Interviewer: The target is the gammaproteobacterial UPF0102 protein SAMN04488120_10392: MIRGAQAEDAALALLQRRGLELVARNFRCRGGELDLVMLDDDVLVIVEVRARTHPGFAGAAESVDARKRARLVAATQMFLLAYPHHAQRAVRFDLVAYDGNRAEWIQAAFDG

The starting nanobody, numbered sequentially along its chain, is: EVQLVESGGGLVRAGGSLRLSCAASLRTLSGNNYPMGWFRQDPGKEREFVAAISMGNDMTSYPDSVKGRFTISKDNARNAVYLQMNNLKPEDTAVYYCAVARLNSRTMKVTLYWGQGTQVTVSS

Modelled complex:
């Protein structure tokens, strides 16, 4: 992925400038990962960071995205079991997508 | 309502092993996309996370304090998880609780469910 190594750093900086607080980054468990876990007031925000989406594969990307959504939900539940003081917060799934240098922040990009 | 029943606790000598079991009465839990896990609590202290496994895949998580000694496993047919505890030390003495986390898709909140706990005592 072009700029993938730096995209998470850029997304974190962007979201922090917008007032979100970092809770965790690169939460890893065997078989899953969350890129950024942030707080927007009392809402726990799971942020997926992506670099450049190729338009010609929108249909195929949606099929893969459905599997990715299920994995993100599972990893989020693992995170909240591991860090239970964040339980009871509402959860939101956001996407930060980069097209070159341009970022698009899509809040509530999907439901769980 | 989710009900969790722990078993397998007891008294064991330092250096020994125990295997804890947690069975979920989950006729009301559809699907397997949720984790089950273990916590422990010393008297007068807060609960400490010990291990978790996703019932729908092979995702696992451990804190550094137990890596290499404790192993979580699952049996989806029985809606059960197991904690294999090896090379036990007196510091592992605690009440061990089973837990489940579920995302409610309507409220977008995660709810934790807890068992009653099972005592593990490690003597020197």
């Amino acid at each position: 992925m072009i700029r993938g190594a730096q995209a998470e750093d850029a997304a974190l900086a962007l979201l922090q400038r917008r007032g979100l607080e970092l809770v965790a980054r690169n939460f890893r468990c065997r078989g899953g990962e969350l890129d950024l876990v942030m707080l927007d007031d009392d809402v726990l925000v799971i942020v997926e960071v992506r670099a450049r989406t190729h338009p010609g594969f929108a249909g195929a990307a949606e099929s893969v995205d459905a599997r990715k959504r299920a994995r993100l939900v599972a990893a989020t539940q693992m995170f909240l079991l591991a860090y239970p003081h964040h339980a009871q917060r509402a959860v939101r799934f956001d996407l930060v997508a980069y097209d070159g240098n341009r970022a698009e922040w899509i809040q509530a990009a999907f439901d769980g | 309502e989710v009900q969790l029943v722990e078993s397998g606790g007891g008294l064991v000598r330092a250096g020994g092993s125990l295997r804890l079991s947690c069975a979920a009465s989950l006729r009301t839990l559809s699907g397997n996309n949720y984790p089950m896990g273990w916590f422990r609590q010393d008297p007068g202290k807060e609960r400490e996370f010990v291990a978790a496994i996703s019932m729908g895949n092979d995702m696992t998580s451990y804190p550094d304090s137990v890596k290499g000694r404790f192993t979580i496993s699952k049996d989806n047919a029985r809606n059960a998880v197991y904690l294999q505890m090896n090379n036990l030390k007196p510091e592992d003495t605690a009440v061990y609780y089973c837990a489940v986390a579920r995302l409610n898709s309507r409220t977008m909140k995660v709810t934790l469910y807890w068992g009653q706990g099972t005592q593990v005592t490690v003597s020197s």

How does it sit?

Designer: All structures and outcomes here are computed predictions, with no measurements behind them. The binder covers a target helix carrying Gln77, Met78 and Leu81, using CDR1 Pro35, framework Phe39 and Phe49, CDR2 Ala52 and Met59, and CDR3 Ala101, Leu103 and Leu112. Binder Thr60 and Met108 form backbone hydrogen bonds with target Arg30 and Val91, respectively.

Interviewer: CDR3 Arg102 grazes target Gln77. What does R102Q do?

Designer: It is predicted to be neutral, so the start remains the reference. Glutamine is equally peripheral, though binder Met108 gains contact with target Gly112.

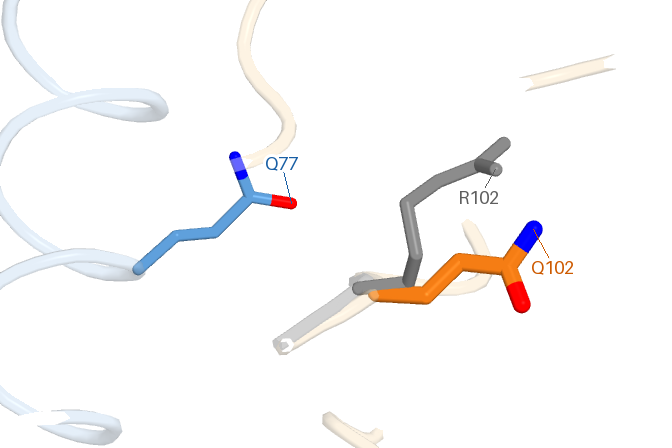
R102Q beside target Gln77, with the old side chain gray, the new orange and target residues blue. The close-ups each come from a single predicted structure, whose polar contacts are dashed; some don't hold up in repeat predictions, and the text doesn't count them.

Interviewer: And G37S/D58Y? Binder Gly37 and Asp58 brush target Leu81 and Arg30, respectively.

Designer: The variant underperforms in silico. No reliable pose emerges, so contacts cannot explain why.

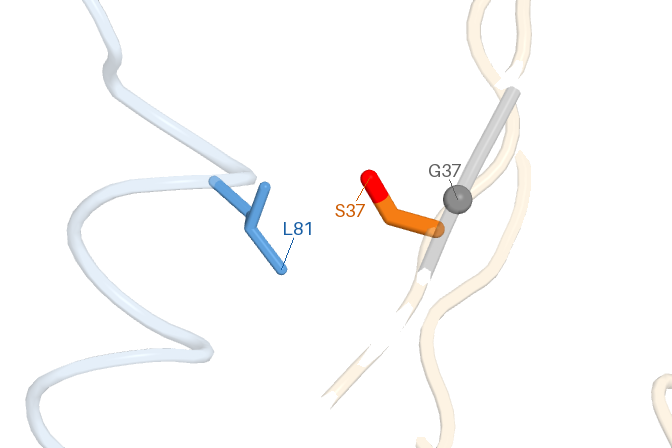
G37S with target Leu81.

Interviewer: CDR3 Lys109 rests against target Ala90. What about K109R?

Designer: Predicted binding is improved, and this becomes the reference. Arginine keeps that contact and hydrogen-bonds to the backbone of target Gln88, probably helped by its longer reach and guanidinium donors.

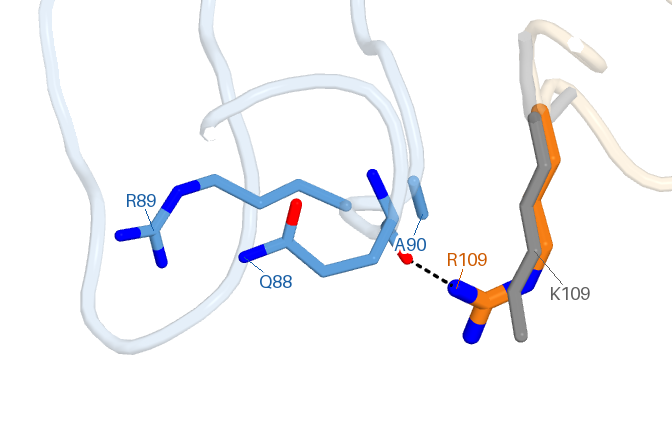
K109R with target Gln88, Arg89 and Ala90.

Interviewer: How does M36T/L112W fare? Binder Met36 skims target Leu81, while Leu112 lies against target Leu81, Pro84 and Ala87.

Designer: The modelled interaction gets much weaker, with no dependable pose. Tryptophan may be too bulky here, but its effect cannot be separated from threonine's.

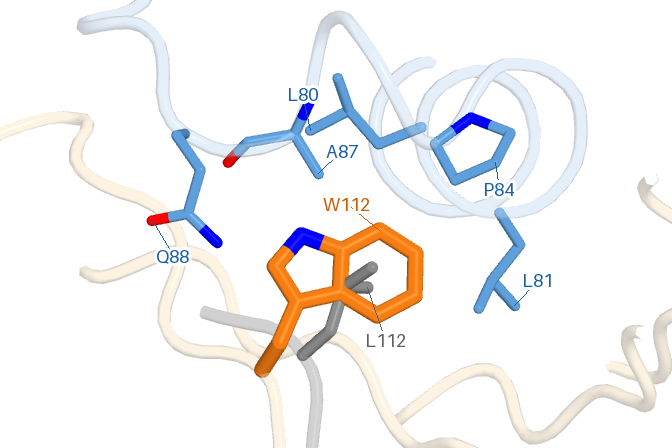
L112W with target Leu80, Leu81, Pro84, Ala87 and Gln88.

Interviewer: In CDR3, Ala99 hardly reaches target Leu81, and Arg102 still grazes target Gln77. What comes of A99V/R102N?

Designer: The pair is computed to be favorable and joins the reference. Val99 packs against target Leu81, while Asn102 stays marginal. Binder Asn33 and Phe49 gain target Ala74 and Leu81, respectively, and Val110 adds a backbone hydrogen bond with target Gln88. Valine plausibly fills a hydrophobic gap, though neither edit is tested alone.

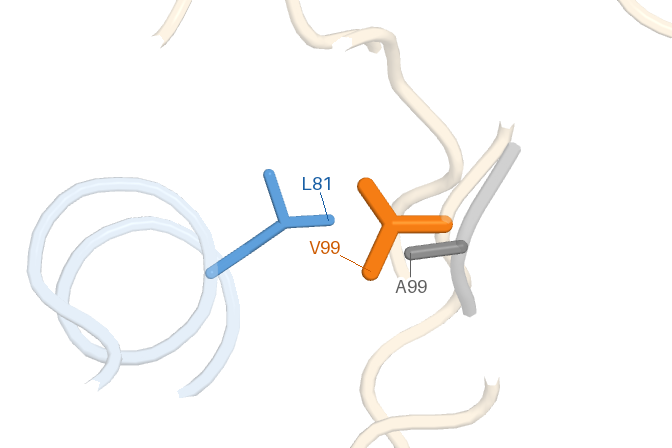
A99V with target Leu81.

Interviewer: Binder Asn33 now touches target Ala74, and its backbone hydrogen-bonds to target Gln77. Does N33T matter?

Designer: Predicted binding is unchanged, so asparagine stays. Threonine keeps the backbone bond and trades the alanine contact for another hydrogen bond to that glutamine, perhaps an even exchange.

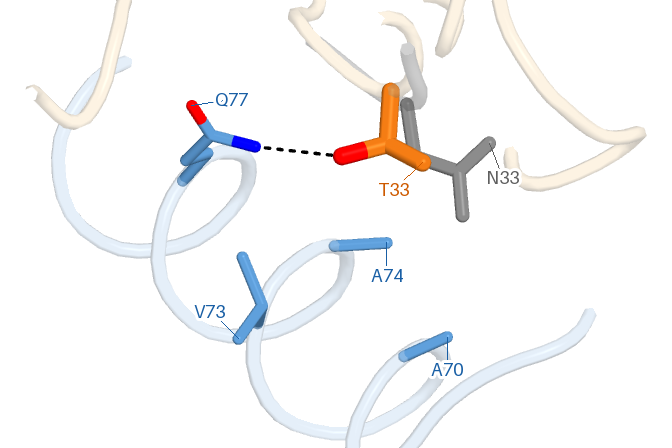
N33T with target Ala70, Val73, Ala74 and Gln77.

Interviewer: What about L112Y, where the binder's leucine currently meets target Pro84 and Ala87?

Designer: It is predicted to be strongly deleterious. Tyrosine keeps both contacts, adds target Leu81 and hydrogen-bonds to the backbone of target Leu80. However, binder Asn33, Ala52 and Leu103 each lose some contact with the helix, suggesting that accommodating the ring disturbs the wider fit.

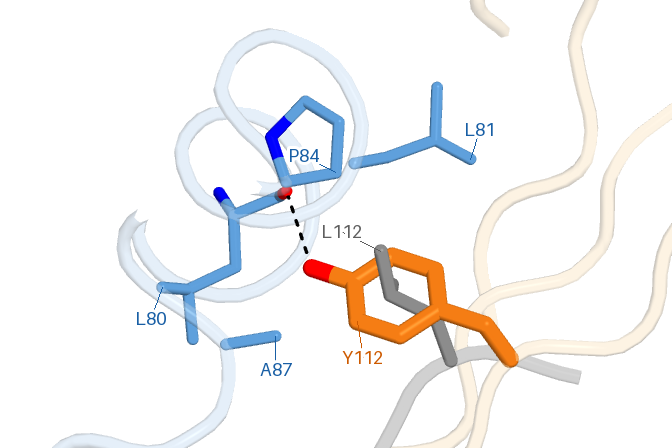
L112Y with target Leu80, Leu81, Pro84 and Ala87.

Interviewer: Binder Tyr34 and Val100 lightly touch target Gln77 and Leu81, respectively. What happens with Y34T/V100F?

Designer: Predicted binding is sharply reduced. Thr34 remains marginal, and Phe100 finds no consistent target partner. These positions may support the binder's own loop shapes.

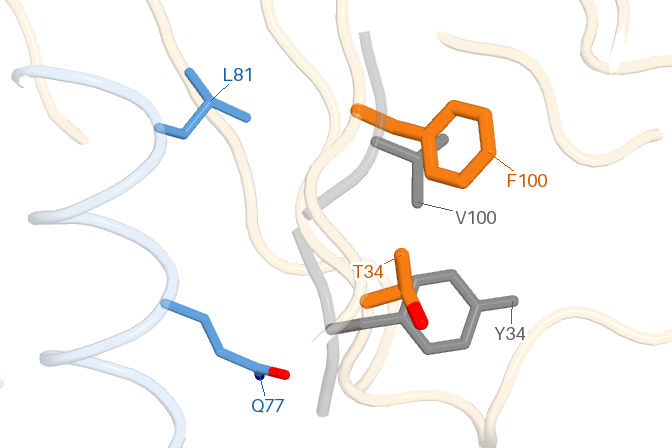
Y34T/V100F with target Gln77 and Leu81.

Interviewer: And Y34N/I53M, changing that tyrosine along with CDR2 Ile53, which skims target Met78?

Designer: This variant is computed to be unfavorable. Both new residues stay at the fringe, and binder Asn33 loses target Ala74. A small polar replacement for tyrosine might loosen CDR1, but methionine could also be responsible.

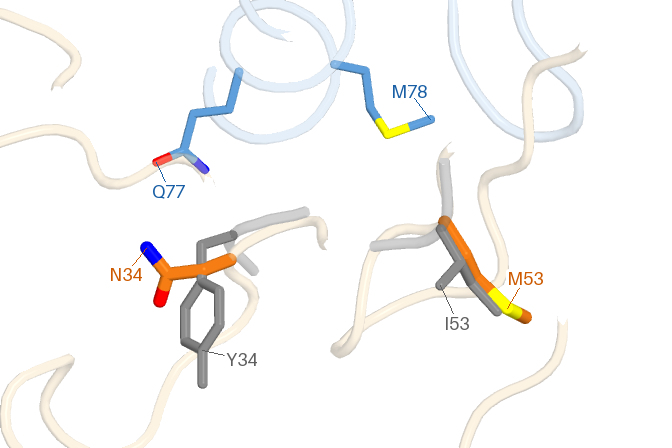
Y34N/I53M with target Gln77 and Met78.

Interviewer: Binder Pro35 covers target Gln77, Met78 and Leu81. Binder Leu103 meets target Val73 and Gln77, its backbone hydrogen-bonding to the latter. What does P35V/L103F do?

Designer: It outperforms the reference in silico and replaces it. Those contacts persist, and Phe103 also reaches target Phe93. Binder Ala101 and Val110 gain target Gln77, and Met108 gains target Asp111, although Asn33 and Ala52 lose some packing and Val110 its backbone bond. Aromatic packing may help, but either edit could supply the gain.

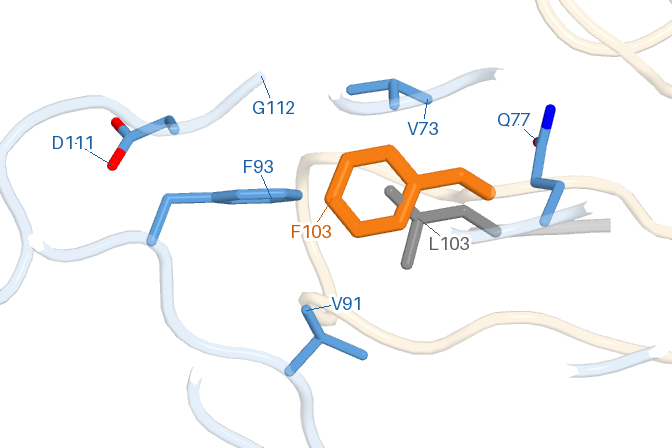
L103F with target residues including Val73, Gln77, Val91 and Phe93.

Interviewer: How about N57T/S61V in CDR2? Asn57 brushes target Arg71 and Ala74, and Ser61 brushes target Cys29 and Met78.

Designer: The modelled interaction holds level, and neither edit is kept. Thr57 meets target Ala70, and Val61 settles against target Cys29 and Met78. Binder Ala52 loses that methionine, possibly offsetting the gains.

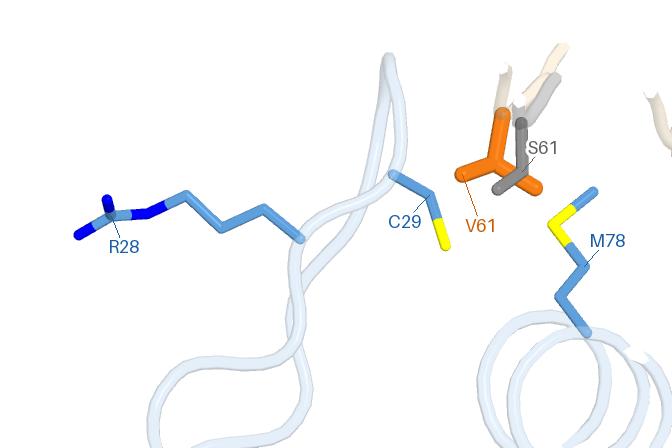
S61V with target Arg28, Cys29 and Met78.

Interviewer: In the reference, Ala52 sits against target Met78. What of A52S?

Designer: The edit is predicted to be neutral and is left out. The more polar serine only grazes target Met78 and Leu81, while a new salt bridge between binder Asp58 and target Arg71 may compensate.

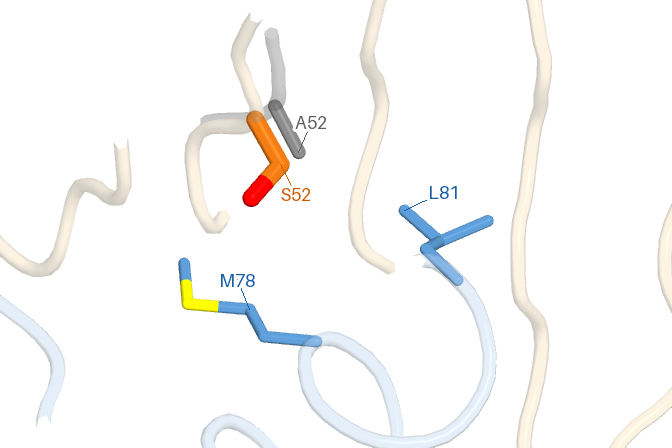
A52S with target Met78 and Leu81.

Interviewer: Binder Tyr34 skims target Gln77, and Val110 contacts target Gln77 and Leu80. How does Y34L/V110L compare?

Designer: It ties in silico, so the reference stands. Leu110 keeps valine's partners, Leu34 has no stable target contact, and packing elsewhere is both gained and lost. Leucine may preserve loop support at position 34 better than threonine or asparagine, though their partner edits differ.

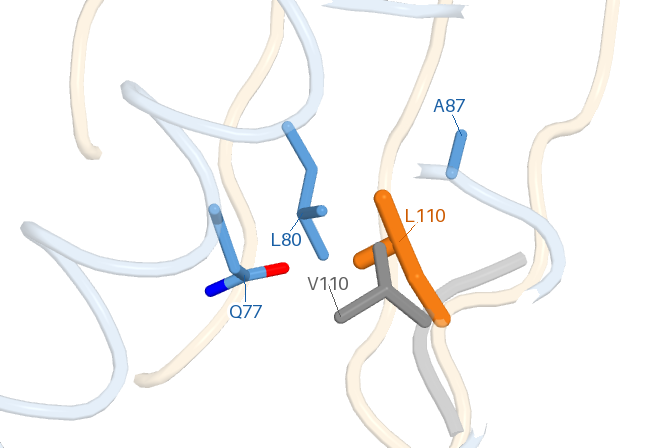
V110L with target Gln77, Leu80 and Ala87.

Interviewer: CDR3 Ser105 just reaches target Asp111. And with S105T?

Designer: Predicted binding is unchanged, and serine stays. Threonine is similarly peripheral, so its methyl probably adds little. Packing against target Val91 passes from binder Met108 to Phe103.

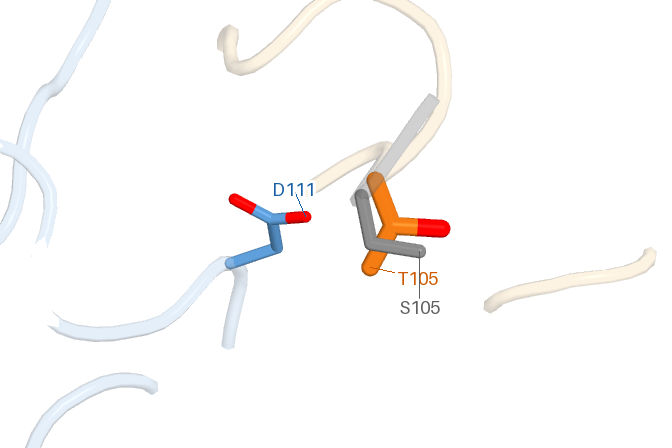
S105T with target Asp111.

Interviewer: What about N33Q/A52S, given binder Asn33's backbone bond to target Gln77 and Ala52's contact with target Met78?

Designer: The computed effect is neutral, leaving the reference in place. Both new residues touch the helix only faintly, suggesting that the original contacts are dispensable.

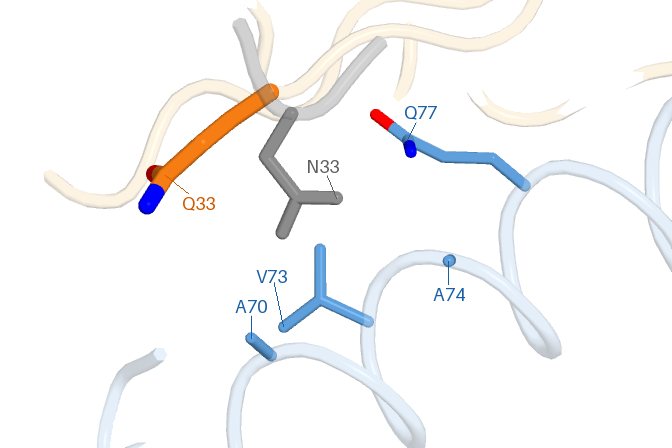
N33Q with target Ala70, Val73, Ala74 and Gln77.

Interviewer: Binder Phe103 engages target Val73, Gln77 and Phe93, while Leu112 rests on target Ala87. What follows from F103S/L112A?

Designer: The modelled interaction becomes far weaker, and no trustworthy pose remains. Shrinking both side chains probably strips CDR3 of hydrophobic anchoring, though their separate shares are unknown.

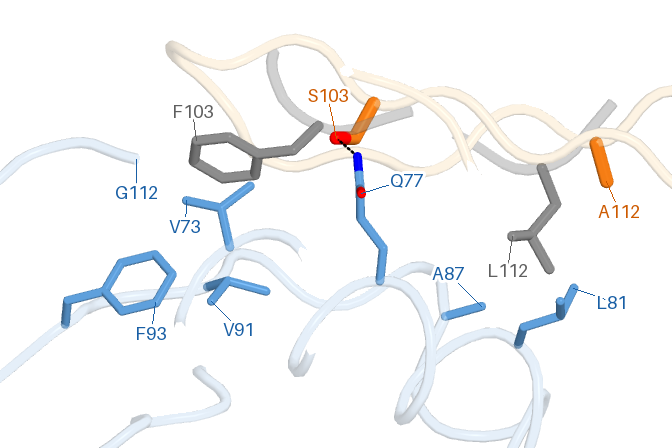
F103S/L112A with target residues including Val73, Gln77, Ala87 and Phe93.

Interviewer: Which design is best overall?

Designer: The one carrying P35V/A99V/R102N/L103F/K109R, whose predicted binding is greatly improved over the start, with a confidently modelled interface: EVQLVESGGGLVRAGGSLRLSCAASLRTLSGNNYVMGWFRQDPGKEREFVAAISMGNDMTSYPDSVKGRFTISKDNARNAVYLQMNNLKPEDTAVYYCVVANFNSRTMRVTLYWGQGTQVTVSS

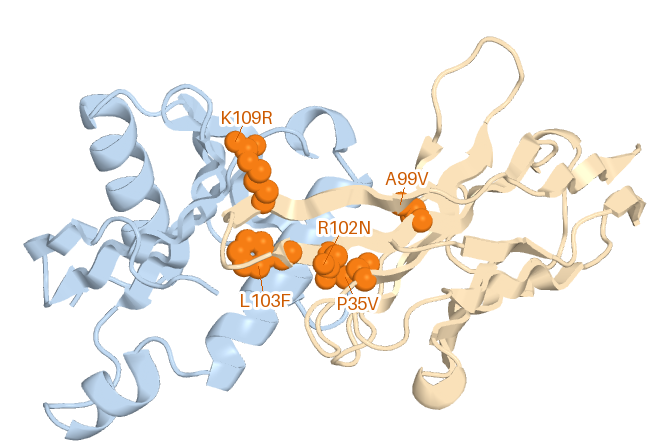
The final complex, with the target pale blue, the binder pale orange and side chains differing from the start as orange spheres.

Interviewer: What does this target want from a binder?

Designer: The predictions favor hydrophobic cover over the target helix around Gln77, Met78 and Leu81: compact side chains at binder 35, 99 and 101, phenylalanines at 39 and 49, methionine at 59, and valine or leucine at 110. They also favor an aromatic at binder 103 reaching target Phe93, and arginine at 109 reaching the backbone of target Gln88, alongside backbone bonds from binder Thr60 and Met108. Of the retained edits, only K109R is isolated.

Leucine is the safest choice at binder 112: tyrosine is computed to be very unfavorable despite its added contacts, and tryptophan and alanine appear only in strongly deleterious pairs. Paired edits also argue, less directly, against small polar residues at binder 34 and 103, a bulky ring at 100, and G37S/D58Y.